Interviewer: The target is the lactose/cellobiose-specific IIB subunit of a PTS system from Bacillota: MKKILIACGSGVATSTVANQKISAYLDEHGFAGKYKIEQCQVSEVVEKSGNVDFCVSTTLVSGDVKCPVLAGLPLLTGVGLDKLYASILEEMQK

The starting antibody Fv, numbered sequentially along each of its heavy (HC) and light (LC) chains, is: VH: QVQLQQSGPRLVRPSQTLSLTCAISGDSISAEYNLWSWIRQSPSRGLEWLGRTAYYYEWHNDYAVSVKSRITVNPDTSRNQFTLQLNSVTPEDTALYYCARVGSSILAFDIWGQGTLVTVSS VL: QSALTQPASVSGSPGQSITISCTGTSSDIVFGLLLSWYQQHPDKAPKVLLYEVNKRPSGVSSRFSGSKSGNTASLTISGLQAEDQADYHCSSLGGNYGQVFGGGTKLTVL

Backbone model:
Amino acid sequence: MKKILIACGSGVATSTVANQKISAYLDEHGFAGKYKIEQCQVSEVVEKSGNVDFCVSTTLVSGDVKCPVLAGLPLLTGVGLDKLYASILEEMQK
Amino acid sequence: QVQLQQSGPRLVRPSQTLSLTCAISGDSISAEYNLWSWIRQSPSRGLEWLGRTAYYYEWHNDYAVSVKSRITVNPDTSRNQFTLQLNSVTPEDTALYYCARVGSSILAFDIWGQGTLVTVSS
Amino acid sequence: QSALTQPASVSGSPGQSITISCTGTSSDIVFGLLLSWYQQHPDKAPKVLLYEVNKRPSGVSSRFSGSKSGNTASLTISGLQAEDQADYHCSSLGGNYGQVFGGGTKLTVL
Repeated sequence: MKKILIACGSGVATSTVANQKISAYLDEHGFAGKYKIEQCQVSEVVEKSGNVDFCVSTTLVSGDVKCPVLAGLPLLTGVGLDKLYASILEEMQK
Repeated sequence: QVQLQQSGPRLVRPSQTLSLTCAISGDSISAEYNLWSWIRQSPSRGLEWLGRTAYYYEWHNDYAVSVKSRITVNPDTSRNQFTLQLNSVTPEDTALYYCARVGSSILAFDIWGQGTLVTVSS
Repeated sequence: QSALTQPASVSGSPGQSITISCTGTSSDIVFGLLLSWYQQHPDKAPKVLLYEVNKRPSGVSSRFSGSKSGNTASLTISGLQAEDQADYHCSSLGGNYGQVFGGGTKLTVL
């Protein structure tokens, strides 16, 4: 069971879009029921990073982050989305 | 302190290629997550997004459907600039052309060039 | 033809509040969430006033505020001043990750 943290600087609505896209991708690629996603504000990432396997953030995260952080802006812009999904699959398989 | 400075010809004949350049200062064109964009404005169409180039691991381009068959946007990392090429122009391509950045922190056009009025006529 | 509809013009007197609407049809959940507003004075490039519906960049007066309800976003200018006379544009990231602009609104300060 992988724990994924999704962080956005802009609030719940953009985190929800990111969650929906990642969930759809993972379900499509054989991970249905094998992950849990928690959404947060970017300011909460350092605190929550110790309890998750990796984070996808749509904005820059600073501080002592205890997990890998993937740049999530492609989920909003579409630019480089295939690369982001490949990185997510890599983290799922660790 | 990011600034965009445009250059290029202001008169283009029908069927030729419109070429404009946007030079970037205060930022790198290969800074991740910025969308380096071209937009035009005319009285009949208002503001119209044309396309963009962006760096994320590699270069990515996206173009408006209305111009996709005629447009190319190219980054030039050595000169820290990007270009618009619009092929086979007609008088309907007469417009005020802007380059603009969508920033990674502000997901909106937060920096604009000064504008270049391009007239397409014989 | 724009996916975002704005009134062609609005007017107000100094000191009043005015509201400019921007209405779209959402085909992607991202559409409308990344809605931005731009002010454009004559012969000048547009300048961003608001992003992500209601966020102000540094240096933009708190007289400018934004909201969204359903498929309609609103720009509100309180304490209207003569220098607010300009064109106002809304824009959003579309479903295919392209940008789309509203038709623009001319604000006249009487």

Designer: All structures and binding outcomes here are computed predictions, with nothing measured experimentally.

Interviewer: What happens with HC Arg52Gly and HC Tyr56Trp?

Designer: In the starting design, our initial reference, HC Arg52 hydrogen-bonds to the backbone of target Thr77, and HC Tyr56 rests against target Pro74, Gly80 and Lys83. The variant ranks far lower. It has no reliable placement on the target, so its contacts are unknown. Removing the arginine or enlarging the ring could each be responsible.

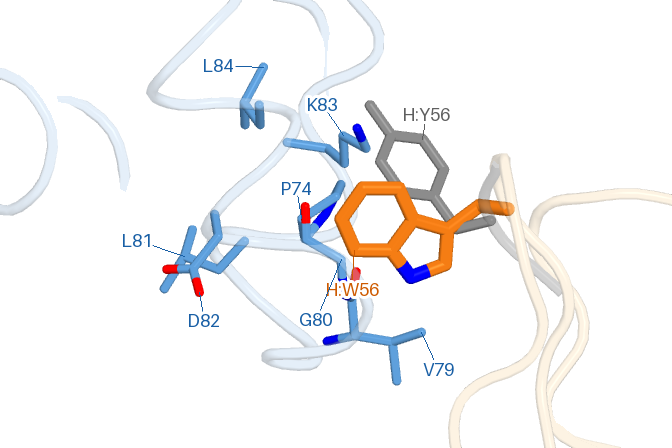
HC Tyr56Trp overlaid on the reference pose near target Pro74, Gly80 and Lys83, with the old side chain gray, the new one orange and target residues blue. Dashes in these pictures mark polar contacts in a single prediction; a bond that most other predictions lack is treated as absent in the text.

Interviewer: How about HC Ala54Pro with LC Leu34Glu?

Designer: HC Ala54 touches target Val79, and LC Leu34 touches target Leu76. This pair is predicted to weaken binding. Both contacts survive and the glutamate hydrogen-bonds to target Ser10, but the antibody shifts. Proline may strain the loop, or a charge may sit poorly beside the target's leucine.

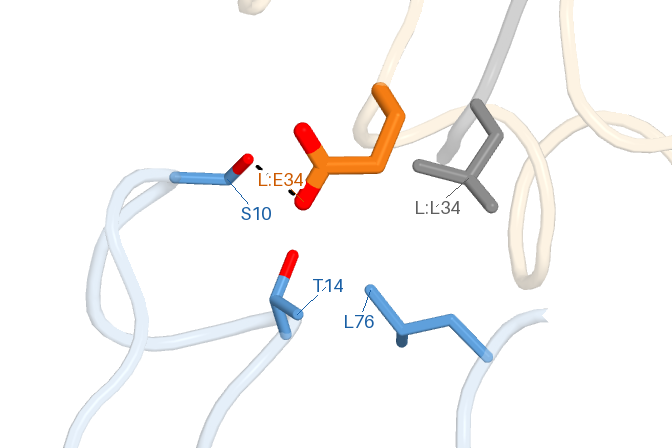
LC Leu34Glu with target Ser10, Thr14 and Leu76.

Interviewer: And HC Leu35Phe with LC Leu33Phe?

Designer: HC Leu35 lies against target Thr77, and LC Leu33 against target Ala13. The result ranks lower. HC Phe35 adds target Val79, while LC Phe33 trades target Ala13 for Val17. Rigid rings may fit these spots less well than leucines.

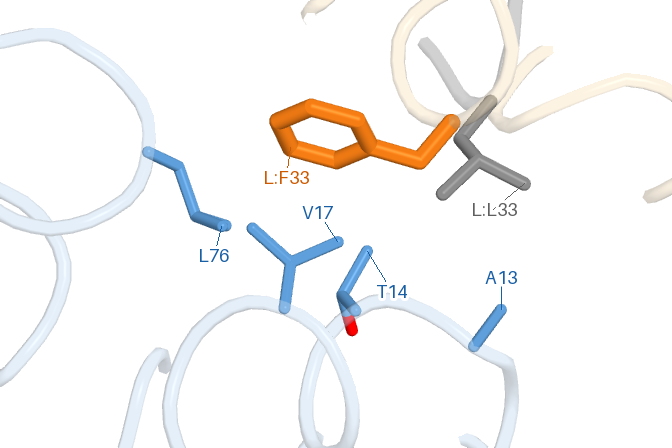
LC Leu33Phe among target Ala13, Thr14, Val17 and Leu76.

Interviewer: What do HC Asn34Asp and LC Val30Ile do?

Designer: HC Asn34 has no consistent target contact, while LC Val30 touches target Val17. Together the mutations are predicted to strengthen binding greatly, and this variant becomes the reference. LC Ile30 reaches target Lys21 and Leu76 as well as Val17, so its extra carbon plausibly fills space between the helices. HC Asp34 stays off the target, though it could help indirectly.

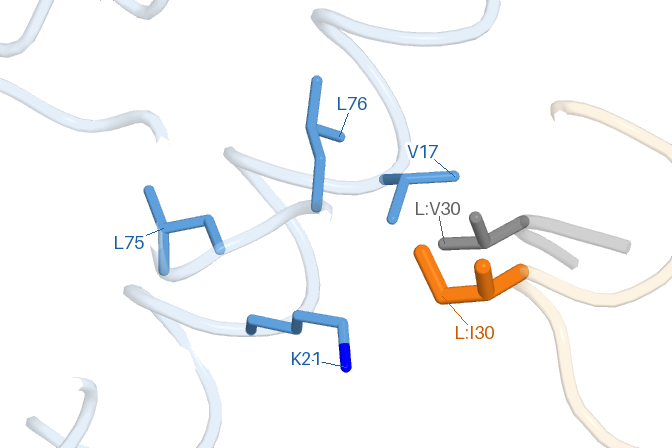
LC Val30Ile with target Val17, Lys21, Leu75 and Leu76.

Interviewer: From there, what about HC Ile29Val and LC Gly95Asn?

Designer: Neither original residue holds a contact with the target. The variant ranks far below the reference. The replacements make no lasting contact either, and LC Lys55 loses a hydrogen bond to the backbone of target Ser10. That hardly explains so large a drop; altered loop shape is a possibility.

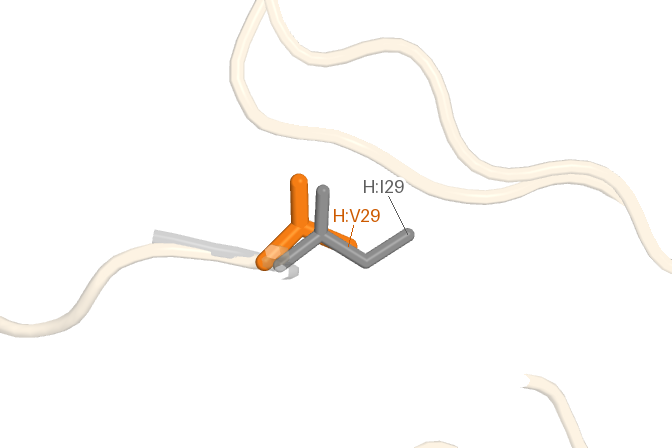
HC Ile29Val, with no target residue near enough to draw.

Interviewer: Suppose LC Gly95Asn comes with LC Ile29Met instead?

Designer: LC Ile29 touches target Val17 and Gln20, while the glycine has no regular partner. Predicted binding weakens. The methionine gives up those contacts, and HC Tyr56 loses target Ala71 and Lys83. Both variants containing LC Asn95 rank lower, hinting that the loop prefers glycine, but neither isolates it.

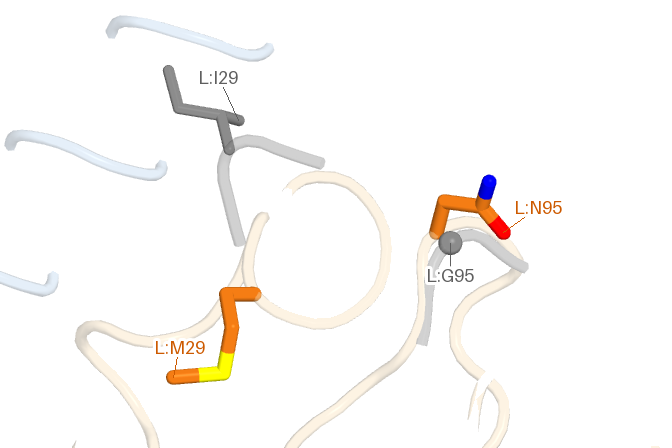
LC Ile29Met and LC Gly95Asn, with the reference overlaid on the new pose and no target residue in drawing range.

Interviewer: How do HC Tyr57Asp and HC Ser105Glu fare?

Designer: HC Tyr57 leans on target Lys83, and HC Ser105 has no stable contact. This variant ranks lower. The aspartate forms a salt bridge with that lysine, but the glutamate finds no partner, and HC Leu35 and HC Arg52 lose target Val79. The new charge pair may not repay the lost packing.

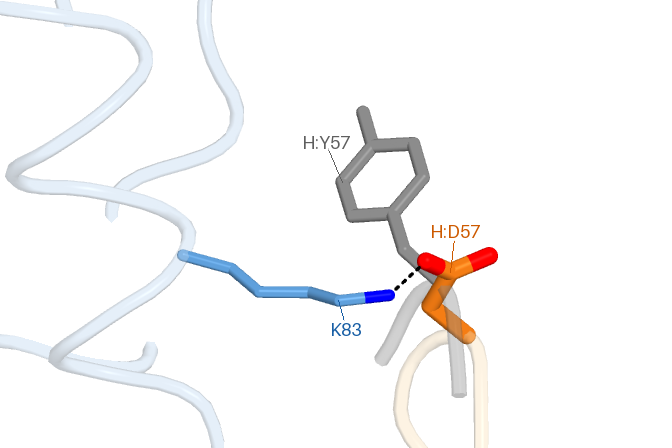
HC Tyr57Asp beside target Lys83.

Interviewer: What about HC Tyr56Asp with LC Ile30Val?

Designer: HC Tyr56 hydrogen-bonds to the backbone of target Ala71 and touches target Pro74, Gly80, Lys83 and Leu84. LC Ile30 meets target Val17, Lys21 and Leu76. Binding is predicted to weaken sharply, and no dependable pose emerges. Shrinking both side chains probably removes packing from separate patches at once.

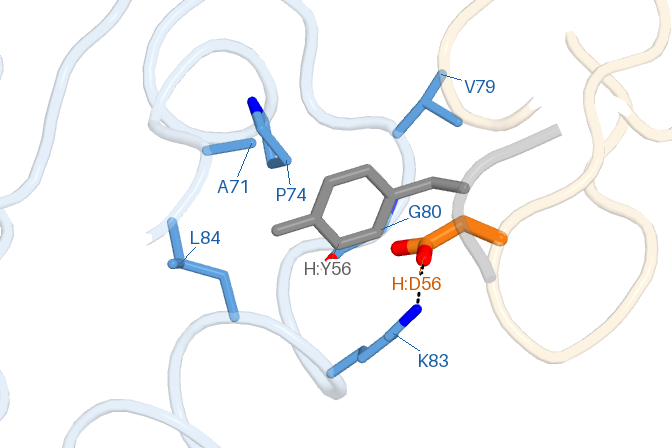
HC Tyr56Asp with target Ala71, Pro74, Lys83 and Leu84.

Interviewer: And HC Tyr33Met with HC His60Gln?

Designer: HC Tyr33 contacts target Ala71, and HC His60 covers target Val79 and Gly80. The pair ranks below the reference. Methionine moves to target Leu73 and Pro74, glutamine keeps the histidine's partners, and LC Ile29 loses target Val17. Flexible chains may cover this surface less well than rings, though the contacts leave the cause unclear.

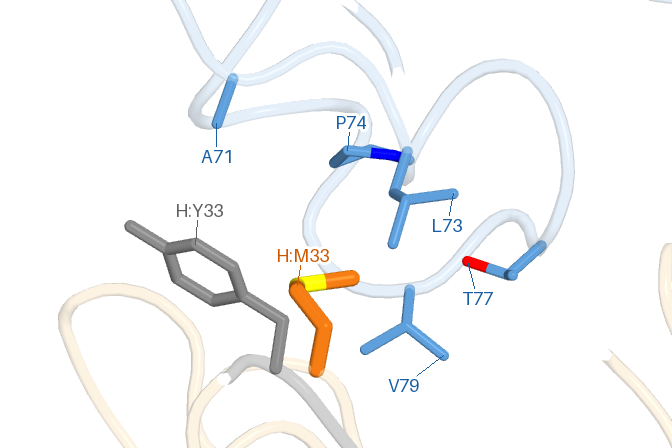
HC Tyr33Met near target Ala71, Leu73 and Pro74.

Interviewer: What comes of HC His60Tyr and LC Gly32Leu?

Designer: The histidine sits on target Val79 and Gly80, and the glycine has no persistent contact. This variant ranks far higher, so both mutations join the reference. HC Tyr60 keeps the same partners, and LC Leu32 stays off the target. Elsewhere, HC Tyr56 gains target Leu73 and LC Ile30 gains target Gln20, while target Val79 passes from HC Leu35 and HC Arg52 to HC Ala54. The larger ring may cover the target loop better, or the leucine may steady its own loop; their effects cannot be separated.

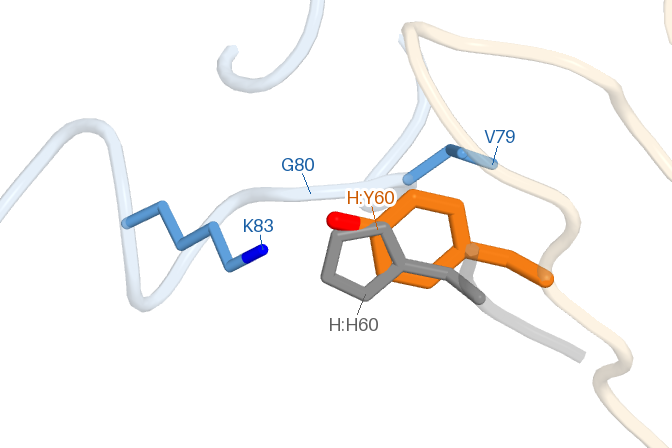
HC His60Tyr with target Val79, Gly80 and Lys83.

Interviewer: Where do HC Arg52Thr and HC Glu58Asp land?

Designer: The arginine bonds to the backbone of target Thr77, and the glutamate forms a salt bridge with target Lys83. The prediction is much weaker binding. Threonine touches target Val79 without the hydrogen bond, and aspartate only grazes the lysine. Both may be too short to reproduce the original geometry.

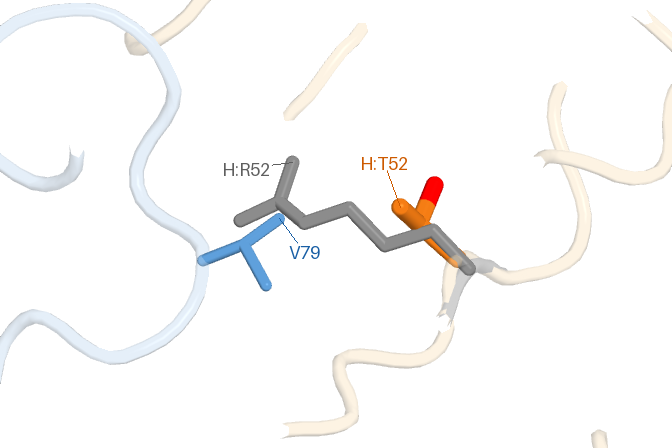
HC Arg52Thr near target Val79, with the reference overlaid on the new pose.

Interviewer: What about LC Leu93Lys and LC Gly94Thr?

Designer: LC Leu93 just brushes target Leu76, and LC Gly94 has no regular contact. The ranking is essentially unchanged, and the reference stays. Lysine skims target Leu76 and Thr77, while threonine finds no partner, suggesting that these side chains are peripheral.

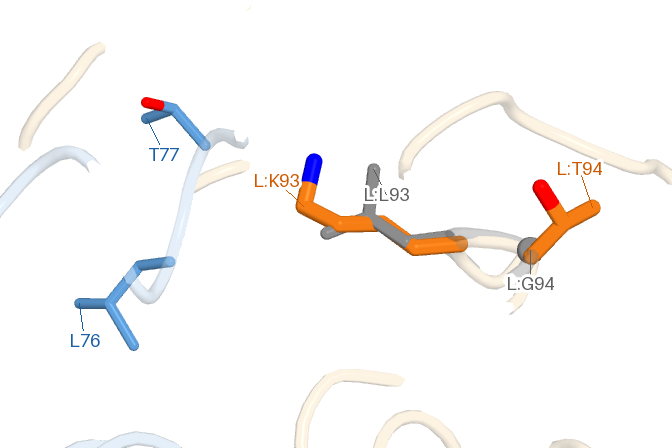
LC Leu93Lys and LC Gly94Thr with target Leu76 and Thr77.

Interviewer: And LC Ile30Leu with LC Glu52Ser?

Designer: LC Ile30 now rests on target Val17 and Gln20, while LC Glu52 lightly touches target Ala13 and Thr14. The variant ranks much lower. Leucine keeps only the valine contact, serine has no stable partner, and LC Phe31 loses target Lys21. Isoleucine's branching may suit this helix better, although the serine could share responsibility.

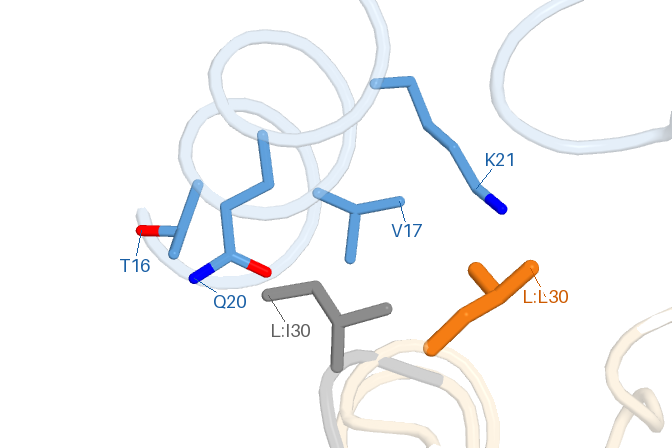
LC Ile30Leu with target Thr16, Val17, Gln20 and Lys21.

Interviewer: How does HC Glu58Trp with LC Tyr97Glu compare?

Designer: HC Glu58 pairs with target Lys83. LC Tyr97 hydrogen-bonds to the backbone of target Leu75 and nestles against target Leu75 through Gly78, plus Leu81. A large loss of binding is predicted. Tryptophan touches the lysine but cannot form a salt bridge, and LC Glu97 holds none of the tyrosine's contacts. A carboxylate probably cannot replace a ring on this leucine-rich patch.

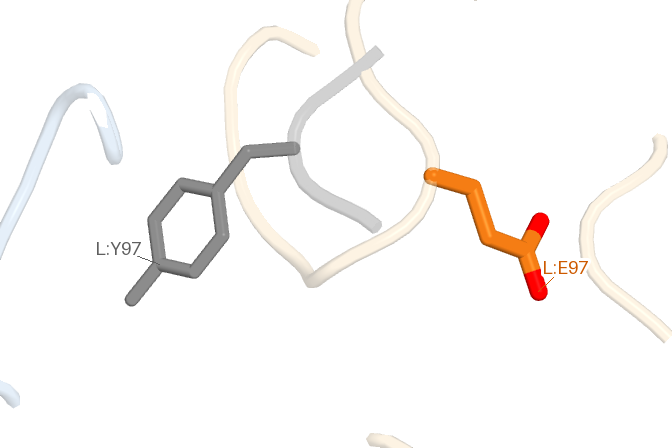
LC Tyr97Glu, with the reference overlaid on the new pose and no target residue close enough to show.

Interviewer: What follows from HC Ser104Leu and LC Ile30Asn?

Designer: The serine grazes target Leu73, and the isoleucine contacts target Val17 and Gln20. This combination ranks far lower. HC Leu104 remains marginal, LC Asn30 retains only target Val17, and LC Phe31 loses target Val17 and Lys21. A polar amide may unsettle this hydrophobic cluster.

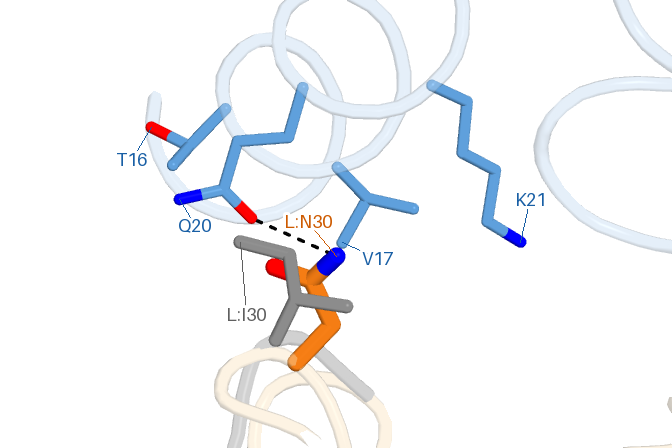
LC Ile30Asn beside target Thr16, Val17, Gln20 and Lys21.

Interviewer: What about HC Arg52Lys with HC Tyr60Gln?

Designer: HC Arg52 bonds to the backbone of target Thr77, and HC Tyr60 covers target Val79 and Gly80. These mutations are predicted to weaken binding greatly. Lysine preserves the hydrogen bond and adds target Val79, while glutamine loses target Gly80. Keeping that bond is therefore not enough here. Arginine's broad, flat tip may matter, or the tyrosine ring, or both.

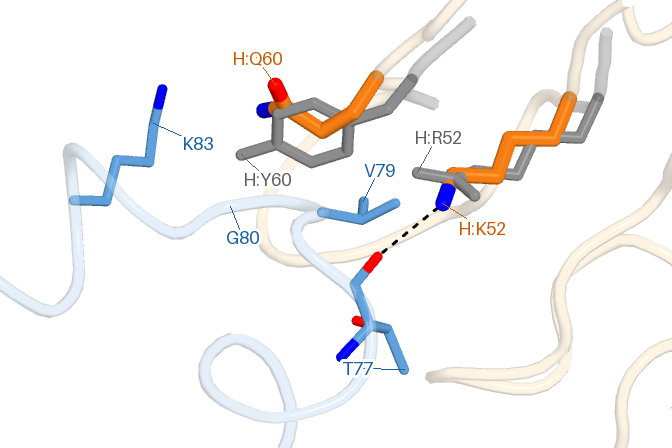
HC Tyr60Gln and HC Arg52Lys with target Thr77, Val79, Gly80 and Lys83.

Interviewer: And HC Arg52Tyr with HC Tyr56Phe?

Designer: The arginine has its bond to target Thr77, and HC Tyr56 lies on target Leu73 and Pro74. The variant falls far below the reference. The antibody shifts, with HC Tyr52 touching target Val79 and HC Phe56 moving to target Leu60, Leu70 and Ala71. Losing the arginine or the hydroxyl of HC Tyr56 may let the loop slip.

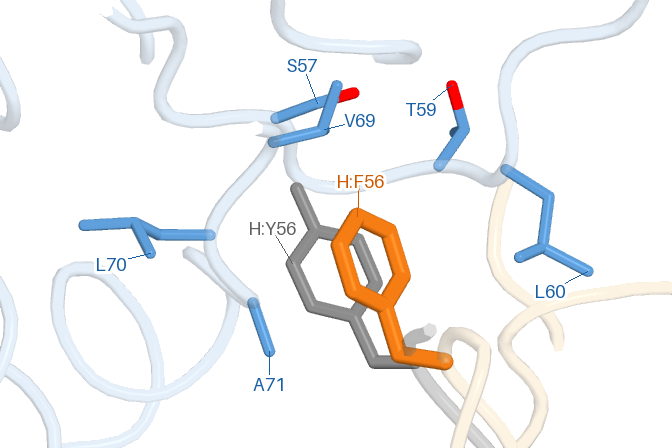
HC Tyr56Phe near target Leu60, Leu70 and Ala71, with the reference overlaid on the new pose.

Interviewer: How do HC Tyr57Leu and LC Leu33Asp turn out?

Designer: HC Tyr57 now only brushes target Ala71, while LC Leu33 sits against target Thr16 and Val17. Predicted binding is far weaker. HC Leu57 reaches target Lys83, LC Asp33 moves to target Ala13, and LC Ile30 loses target Val17 and Gln20. The charge plausibly disrupts the loop's nonpolar packing on the helix.

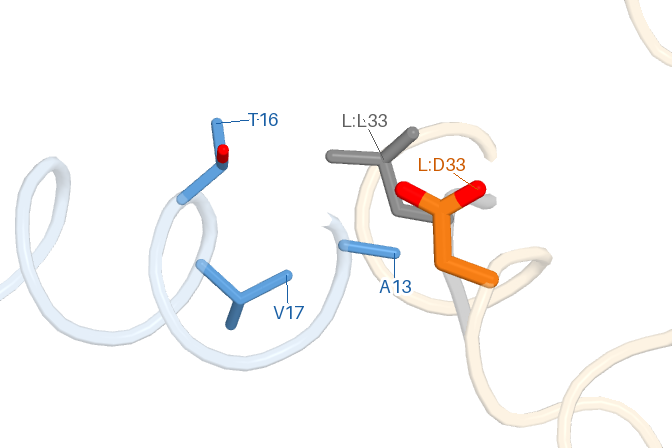
LC Leu33Asp with target Ala13, Thr16 and Val17.

Interviewer: Which design ranks highest overall?

Designer: The one carrying HC Asn34Asp, HC His60Tyr, LC Val30Ile and LC Gly32Leu. It ranks far above the start and has a confidently predicted interface. Its sequence is: VH: QVQLQQSGPRLVRPSQTLSLTCAISGDSISAEYDLWSWIRQSPSRGLEWLGRTAYYYEWYNDYAVSVKSRITVNPDTSRNQFTLQLNSVTPEDTALYYCARVGSSILAFDIWGQGTLVTVSS VL: QSALTQPASVSGSPGQSITISCTGTSSDIIFLLLLSWYQQHPDKAPKVLLYEVNKRPSGVSSRFSGSKSGNTASLTISGLQAEDQADYHCSSLGGNYGQVFGGGTKLTVL

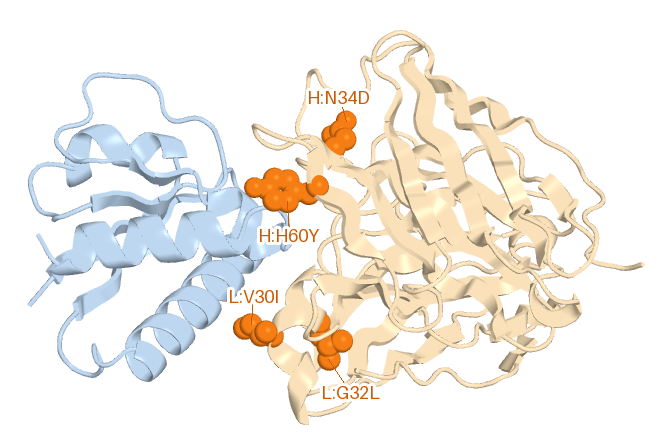
The whole final complex, with the target pale blue, the binder pale orange and side chains that differ from the start as orange spheres.

Interviewer: So what does this target want from a binder?

Designer: The predictions favor hydrophobic cover on the helix around target Val17, supplied by LC Ile30, Phe31, Leu33 and Leu34. At LC position 30, variants with isoleucine outrank those with valine, leucine or asparagine.

Along target Leu73 to Leu81, they favor tyrosines at HC positions 33, 56 and 60 and LC position 97, supported by nonpolar HC Leu35, Ala54 and Leu107. Polar groups complete the fit: HC Arg52 and LC Tyr97 bond to the target backbone, and HC Glu58 pairs with target Lys83.

They disfavor acidic residues in place of packing leucines or tyrosines, phenylalanine at HC position 35 with LC position 33, and replacement of HC Arg52 or LC Gly95. Because the mutations come in pairs, each preference for a single position remains an inference.